# Editing a nanobody against a diguanylate cyclase

A tyrosine, set on a strand beside two glutamates and flanked by helices, marks this site on a diguanylate cyclase from Candidatus Thiodiazotropha endolucinida. The binder was a 125-residue nanobody, numbered sequentially along its chain. All structures and effects on binding were computed, and none was measured.

Target: MIGITLITSLSQRLSASYKKMHQQSIIDALTGIPNRRHFIDRLLAEYRRASRNSTALTLMICDIDYFKLYNDSLGHLEGDECLVKVAKTIHSSLQRGGDLCARYGGEEFIIILPNTDLNGGEKVARRIKQDIAALAIPHPNSPVGEHLTLSIGVATEAHDYPSQYKLIKRADDALYRSKQLGRNRIEIDAHDHSVSASSEIVVLQDKINQPG

Starting nanobody: QVQLVESGGGLVQTGGSLRLSCAASGRTSSLGAMGWFRQAPGKEREFVSSINSIDGSTFYANSVKGRFTISRDNAKNTVYLQMNSLKAEDTAVYYCAADRFPGLRLRSPDRADYWGQGTQVTVSS

In the starting model, the binder's CDR3 laid hydrophobic side chains around that tyrosine, the target's Y104, and paired arginines with nearby acids. CDR2 met the target helix carrying Y165, K169 and Y176. Each mutant was compared with its parent, the best design up to that point.

## 1. F101P, G103R, L104Q

Together, F101P, G103R and L104Q were likely a major setback, and no reliable pose emerged. In the parent's CDR3, F101 lay against the target's F39, I40, L43, Y165 and I168, G103 grazed the helix, and L104 met the target's Y104, I168 and D172. The edits probably spoiled the fit to this largely nonpolar surface, though their effects could not be separated.

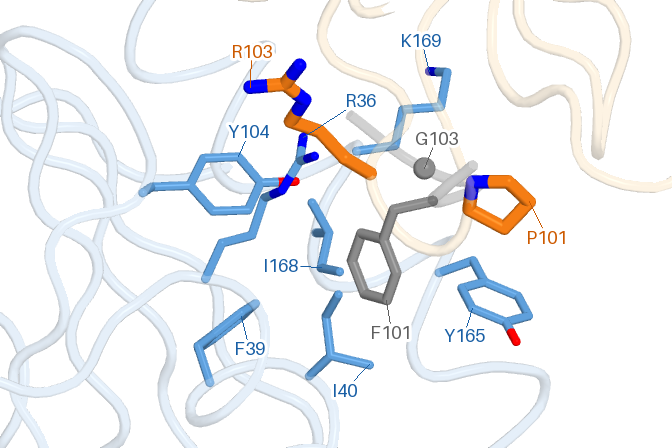
F101P and G103R near the target's F39, I40, Y165 and I168, with old side chains gray, new ones orange and target residues blue. Throughout, dashed lines are the polar contacts of just the one model drawn; a bond that most other predictions lack is treated as absent in the text.

## 2. D99S, P102L, R111M

Our model suggested that D99S, P102L and R111M greatly hindered recognition of the target, leaving the binder's placement uncertain. Of these CDR3 residues, D99 had no stable contact, P102 rested on the target's Y165, and R111 formed salt bridges with its E108 and D172. Losing either proline's rigidity or arginine's charge could have contributed.

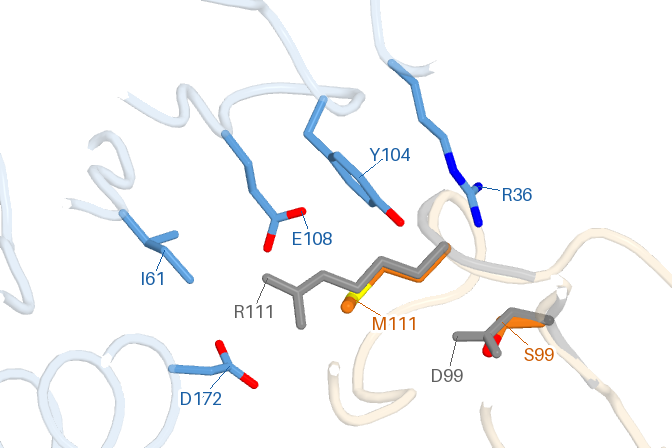
R111M and D99S, laid onto the parent's pose, with the target's R36, E108 and D172.

## 3. F101M, R107E, R111Y

Introducing F101M, R107E and R111Y into CDR3 left predicted affinity about unchanged. M101 retained nonpolar contact with the target's I40, Y165 and I168. E107 gave up the arginine's salt bridges to the target's D63 and E108, while Y111 traded its predecessor's salt bridges for packing and a hydrogen bond to E108. Those charge pairs thus seemed replaceable in this combination. The parent was retained.

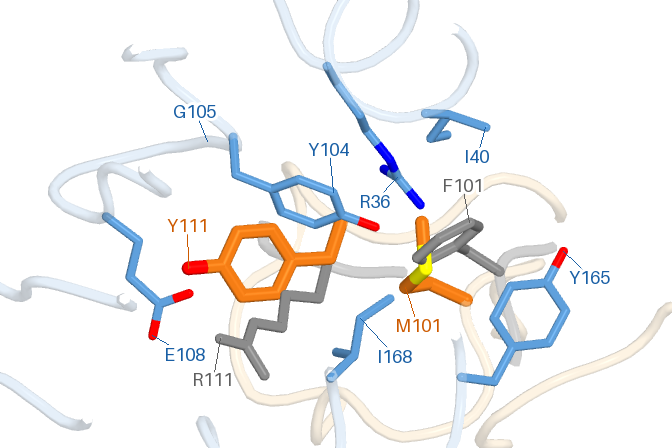
F101M and R111Y with the target's I40, Y104, E108 and I168.

## 4. D55S

Taken alone, the D55S mutant was predicted to bind much less tightly than the parent, and it had no dependable pose. D55 in CDR2 had formed a salt bridge with the target's K169. Neutral serine cannot do that, which suggested that this parent's pose relied on the pairing.

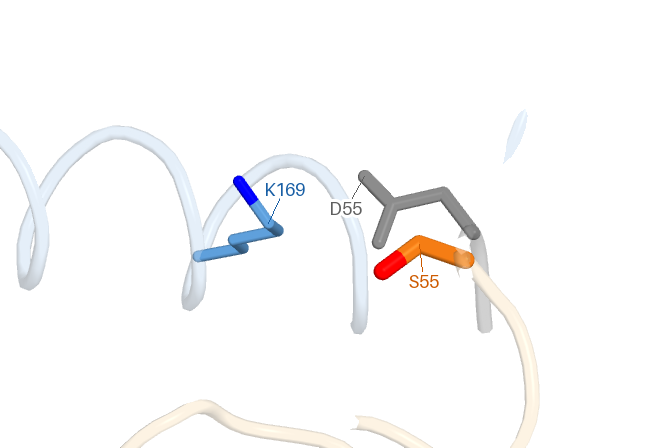
D55S, laid onto the parent's pose, with the target's K169.

## 5. L104S

The L104S mutant looked like a far worse binder in the model, which could not place it with confidence. The CDR3 leucine had nestled against the target's Y104, I168 and D172. Small, polar serine presumably left that space unfilled, consistent with the failure of the mutant carrying glutamine here.

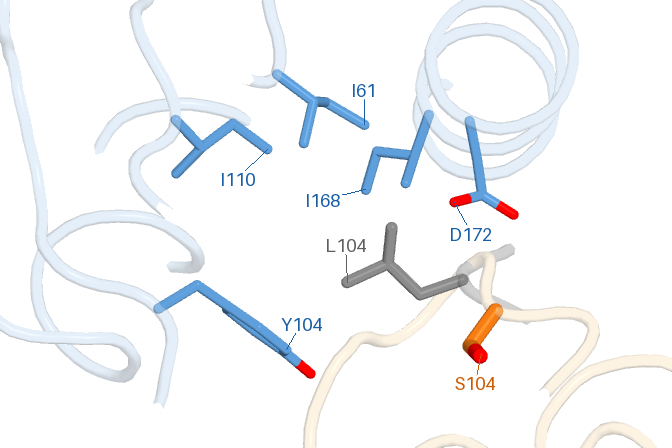
L104S with the target's Y104, I168 and D172.

## 6. F59I

The binder with F59I was a stronger predicted hit than the parent. In CDR2, F59 had leaned on the target's Y176, whereas I59 made no lasting contact. The binder's F101 newly reached the target's Y104, so the interface may have settled differently, but the contacts did not clearly explain the gain. This mutant became the parent.

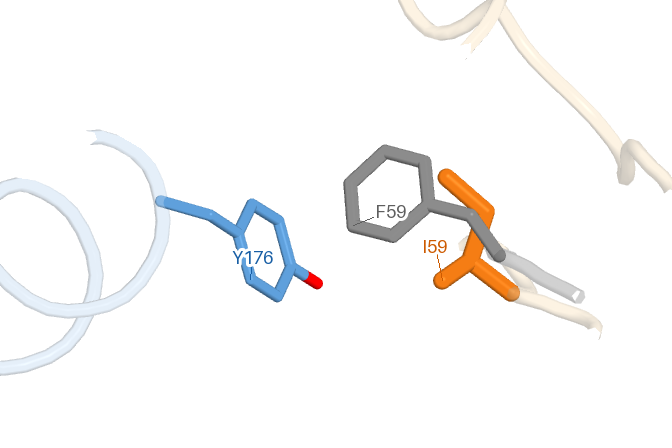
F59I with the target's Y176.

## 7. D55A

D55A was likely a severe setback, yielding no trustworthy pose. The CDR2 aspartate had both packed against the target's K169 and balanced its charge. Like serine, alanine removed the carboxylate, reinforcing the inference that this arrangement needed the salt bridge.

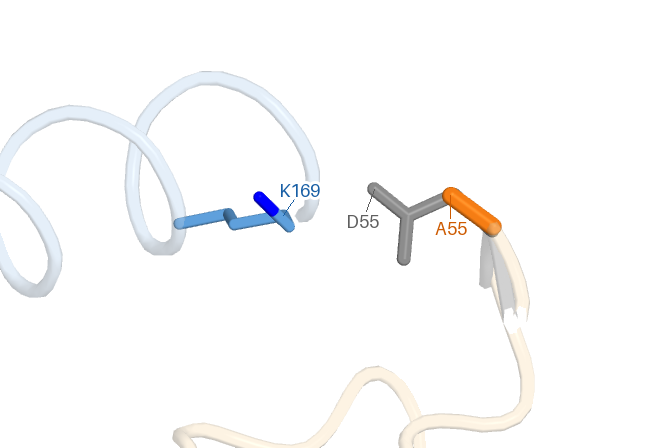
D55A, laid onto the parent's pose, with the target's K169.

## 8. I54V, D55E, S57R

Our model suggested that I54V, D55E and S57R in CDR2 badly impaired recognition, and it found no convincing pose. I54 had touched the target's Y165, D55 had paired with K169, and S57 had brushed the same lysine. Keeping an acid at 55 was not enough. Glutamate's extra length, the smaller valine or an arginine near K169 could each have been responsible.

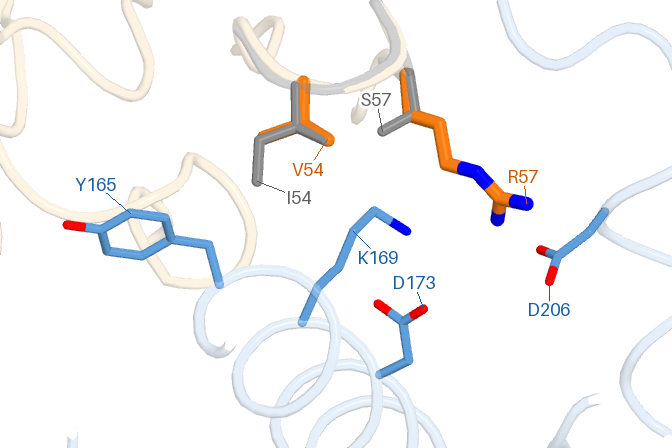
I54V and S57R, laid onto the parent's pose, with the target's Y165, K169 and D173.

## 9. I54T, D55R, D99S

Introducing I54T, D55R and D99S decreased predicted affinity and shifted the pose. The CDR2 contacts with the target's Y165 and K169 vanished, as did a salt bridge that D99 made to the target's R36 in this parent. None of the replacements found a steady partner, and R55 may have been repelled by the lysine.

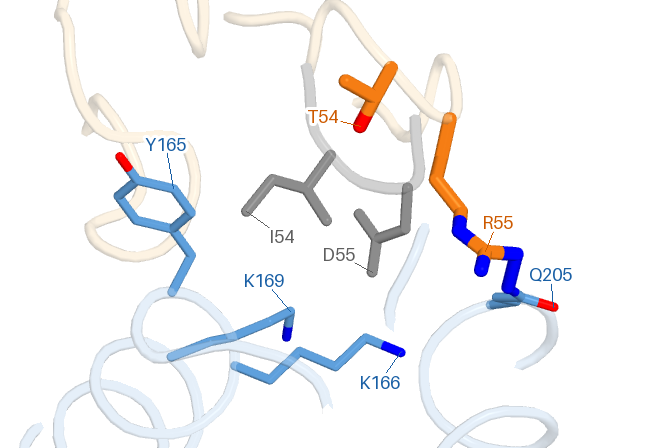
D55R and I54T with the target's Y165, K166 and K169.

## 10. T58L, F101V, R111H

The mutant combining T58L, F101V and R111H was expected to bind far less tightly, and it docked differently. L58 in CDR2 only skimmed the target's K169. In CDR3, V101 lost all of phenylalanine's packing, while H111 replaced two salt bridges with packing on the target's Y104 and E108 and a hydrogen bond to the latter. Apparently these gains did not cover the losses.

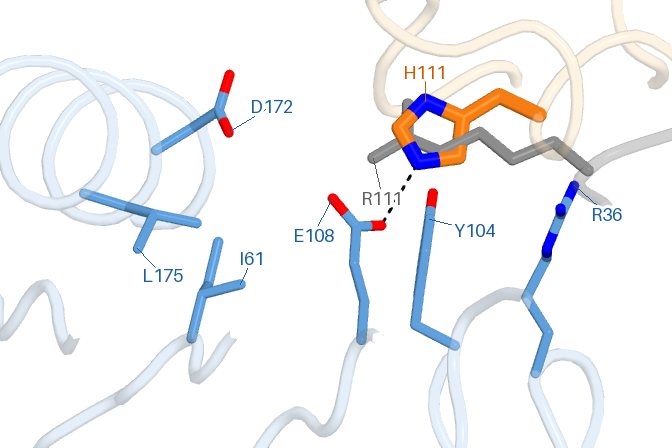
R111H with the target's Y104, E108 and D172.

## 11. I54R, P102Y, R111Q

The I54R, P102Y and R111Q mutant looked like a much poorer binder computationally, with no settled pose. The binder's I54 and P102 had both rested on the target's Y165, and R111 had bridged E108 and D172. Two larger side chains may have crowded the tyrosine just as the charge pairing was removed.

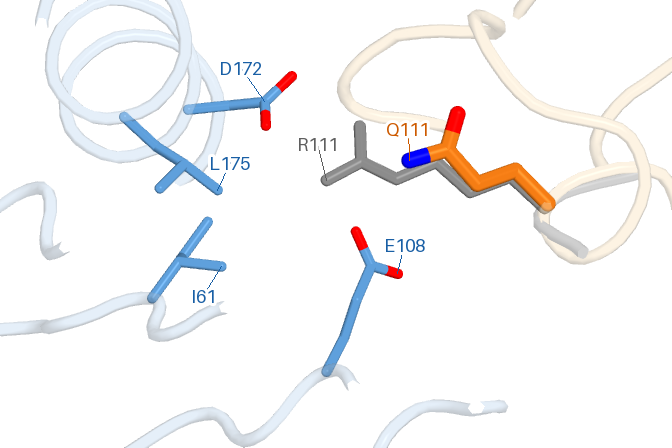
R111Q, laid onto the parent's pose, with the target's E108 and D172.

## 12. P102F

The binder with P102F was a far weaker predicted hit, and its position was unresolved. This single edit showed that the CDR3 proline on the target's Y165 mattered. Its compact ring probably suited the available space or held the loop in shape, as the leucine and tyrosine mutants had also hinted.

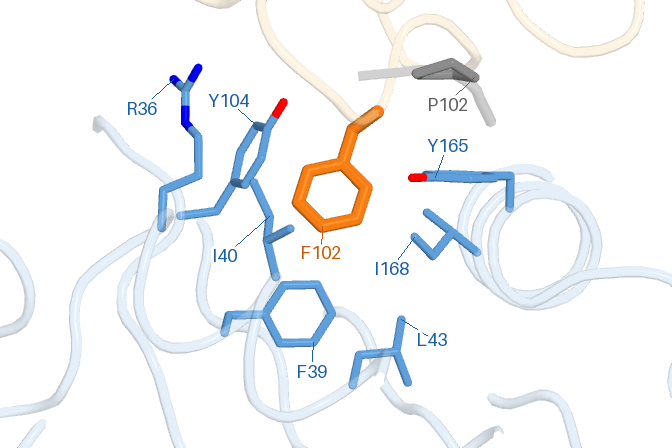
P102F with the target's F39, I40, Y165 and I168.

## 13. G103P

G103P was likely a large step backward, again without a credible pose. The CDR3 glycine had made only glancing contact with the target's Y165, I168, K169 and D172. Such close quarters may leave little room for a side chain, or the loop may need backbone angles that glycine adopts easily.

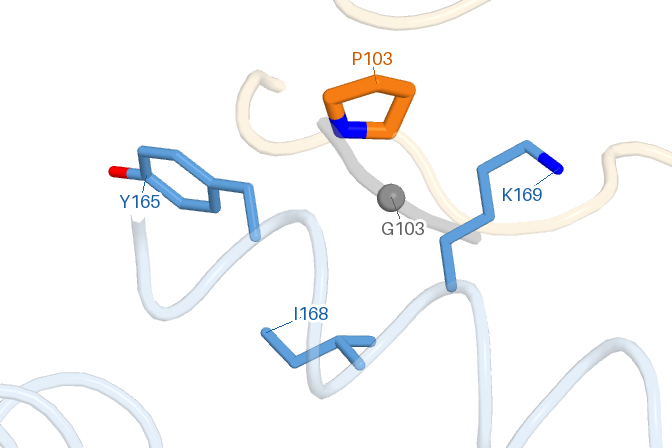
G103P, laid onto the parent's pose, with the target's Y165, I168 and K169.

## 14. D55A, F101T, D113W

Our model suggested that D55A, F101T and D113W greatly enhanced recognition, with a shift in pose. In CDR3, W113 exchanged a salt bridge to the target's R36 for packing against R36, R37 and I40, plus a hydrogen bond to Y104. T101 covered less surface than phenylalanine but also hydrogen-bonded to that tyrosine, and the binder's A112 gained a backbone hydrogen bond to R36.

A55 lost contact with the target's K169. Since D55A alone had been very damaging, the new CDR3 contacts presumably made that salt bridge dispensable. All three edits were carried forward.

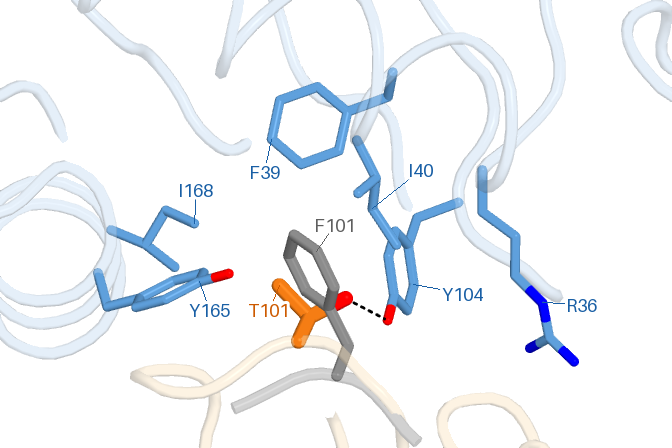
F101T with the target's I40, Y104 and I168.

## 15. R100K, R105Y, R111G

Introducing R100K, R105Y and R111G into CDR3 sharply lowered predicted affinity and left no reliable pose. R100 had scarcely reached the target's I40, but R105 had formed salt bridges with D172 and D173, and R111 with E108 and D172. Removing both charges from this acidic patch was the likeliest cause.

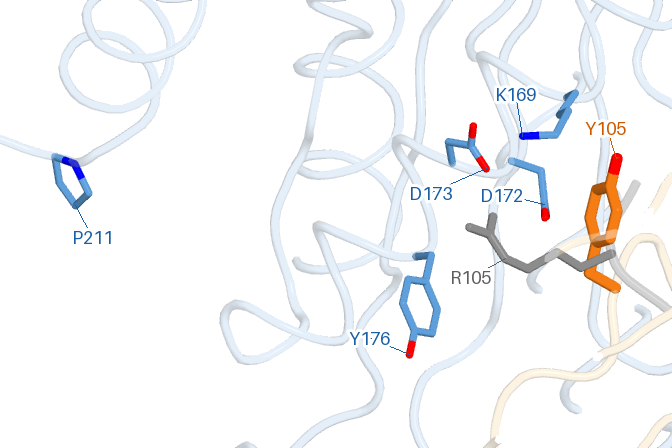
R105Y with the target's D172, D173 and Y176.

## 16. W113L

On its own, the W113L mutant was predicted to bind far less tightly than the parent. At this CDR3 position, leucine kept contact only with the target's R36, losing R37, I40 and the hydrogen bond to Y104. The binder's A112 also lost its backbone bond to R36, and new packing elsewhere did not compensate. Tryptophan's broad ring and hydrogen-bonding ability seemed to offer more than hydrophobicity alone.

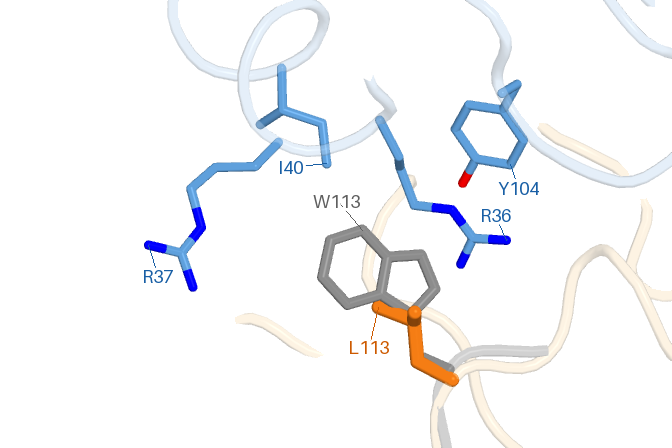
W113L with the target's R36, R37, I40 and Y104.

## 17. I59F, P102K, R105I

The I59F, P102K and R105I mutant looked like a far worse binder in the model and took a different pose. F59 in CDR2 and I105 in CDR3 both landed on the target's K169, while K102 left Y165 and only grazed R36 and Y104. Losing the proline and the salt bridges to the target's D172 and D173 plausibly dislodged the loop.

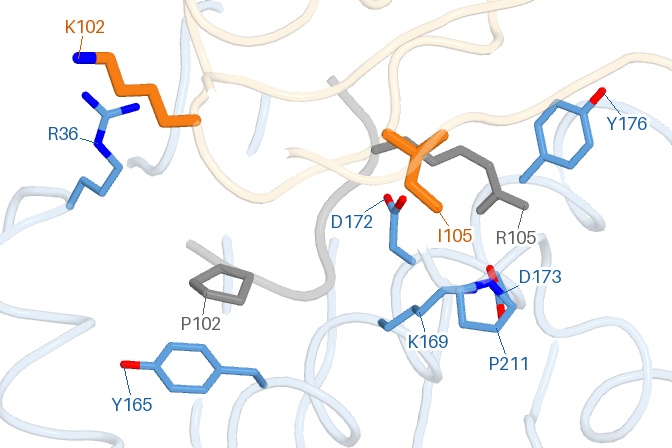
R105I and P102K with the target's Y165, K169, D172 and D173.

## What this target wants from a binder

The best design was mutant 14, carrying D55A, F59I, F101T and D113W. It was predicted to bind far better than the start, with a confidently modelled interface.

Final nanobody: QVQLVESGGGLVQTGGSLRLSCAASGRTSSLGAMGWFRQAPGKEREFVSSINSIAGSTIYANSVKGRFTISRDNAKNTVYLQMNSLKAEDTAVYYCAADRTPGLRLRSPDRAWYWGQGTQVTVSS

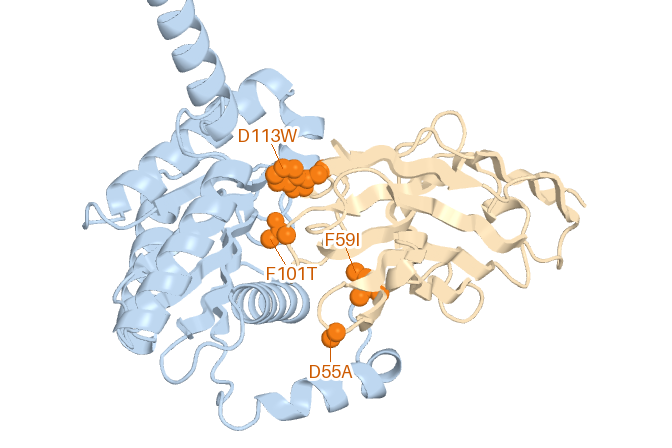
The final complex, with the target pale blue, the binder pale orange and side chains that differ from the start as orange spheres.

The predictions favored a CDR3 built around the target's Y104. The binder's W113 supplied a broad aromatic face against the target's R36, R37 and I40, and joined T101 in hydrogen bonding to the tyrosine. Nonpolar L104 filled the space by the target's I168, while P102 and G103 kept the loop compact beside Y165. The binder's R105 and R111 matched the target's acidic E108, D172 and D173, although tyrosine at 111 was tolerated in one combination.

In CDR2, the predictions preferred isoleucine to phenylalanine at 59, and the acid at 55 became dispensable only alongside T101 and W113. They argued against bulk at 102, proline at 103, a small polar residue at 104, leucine at 113, and stripping the charges from 105 and 111 together.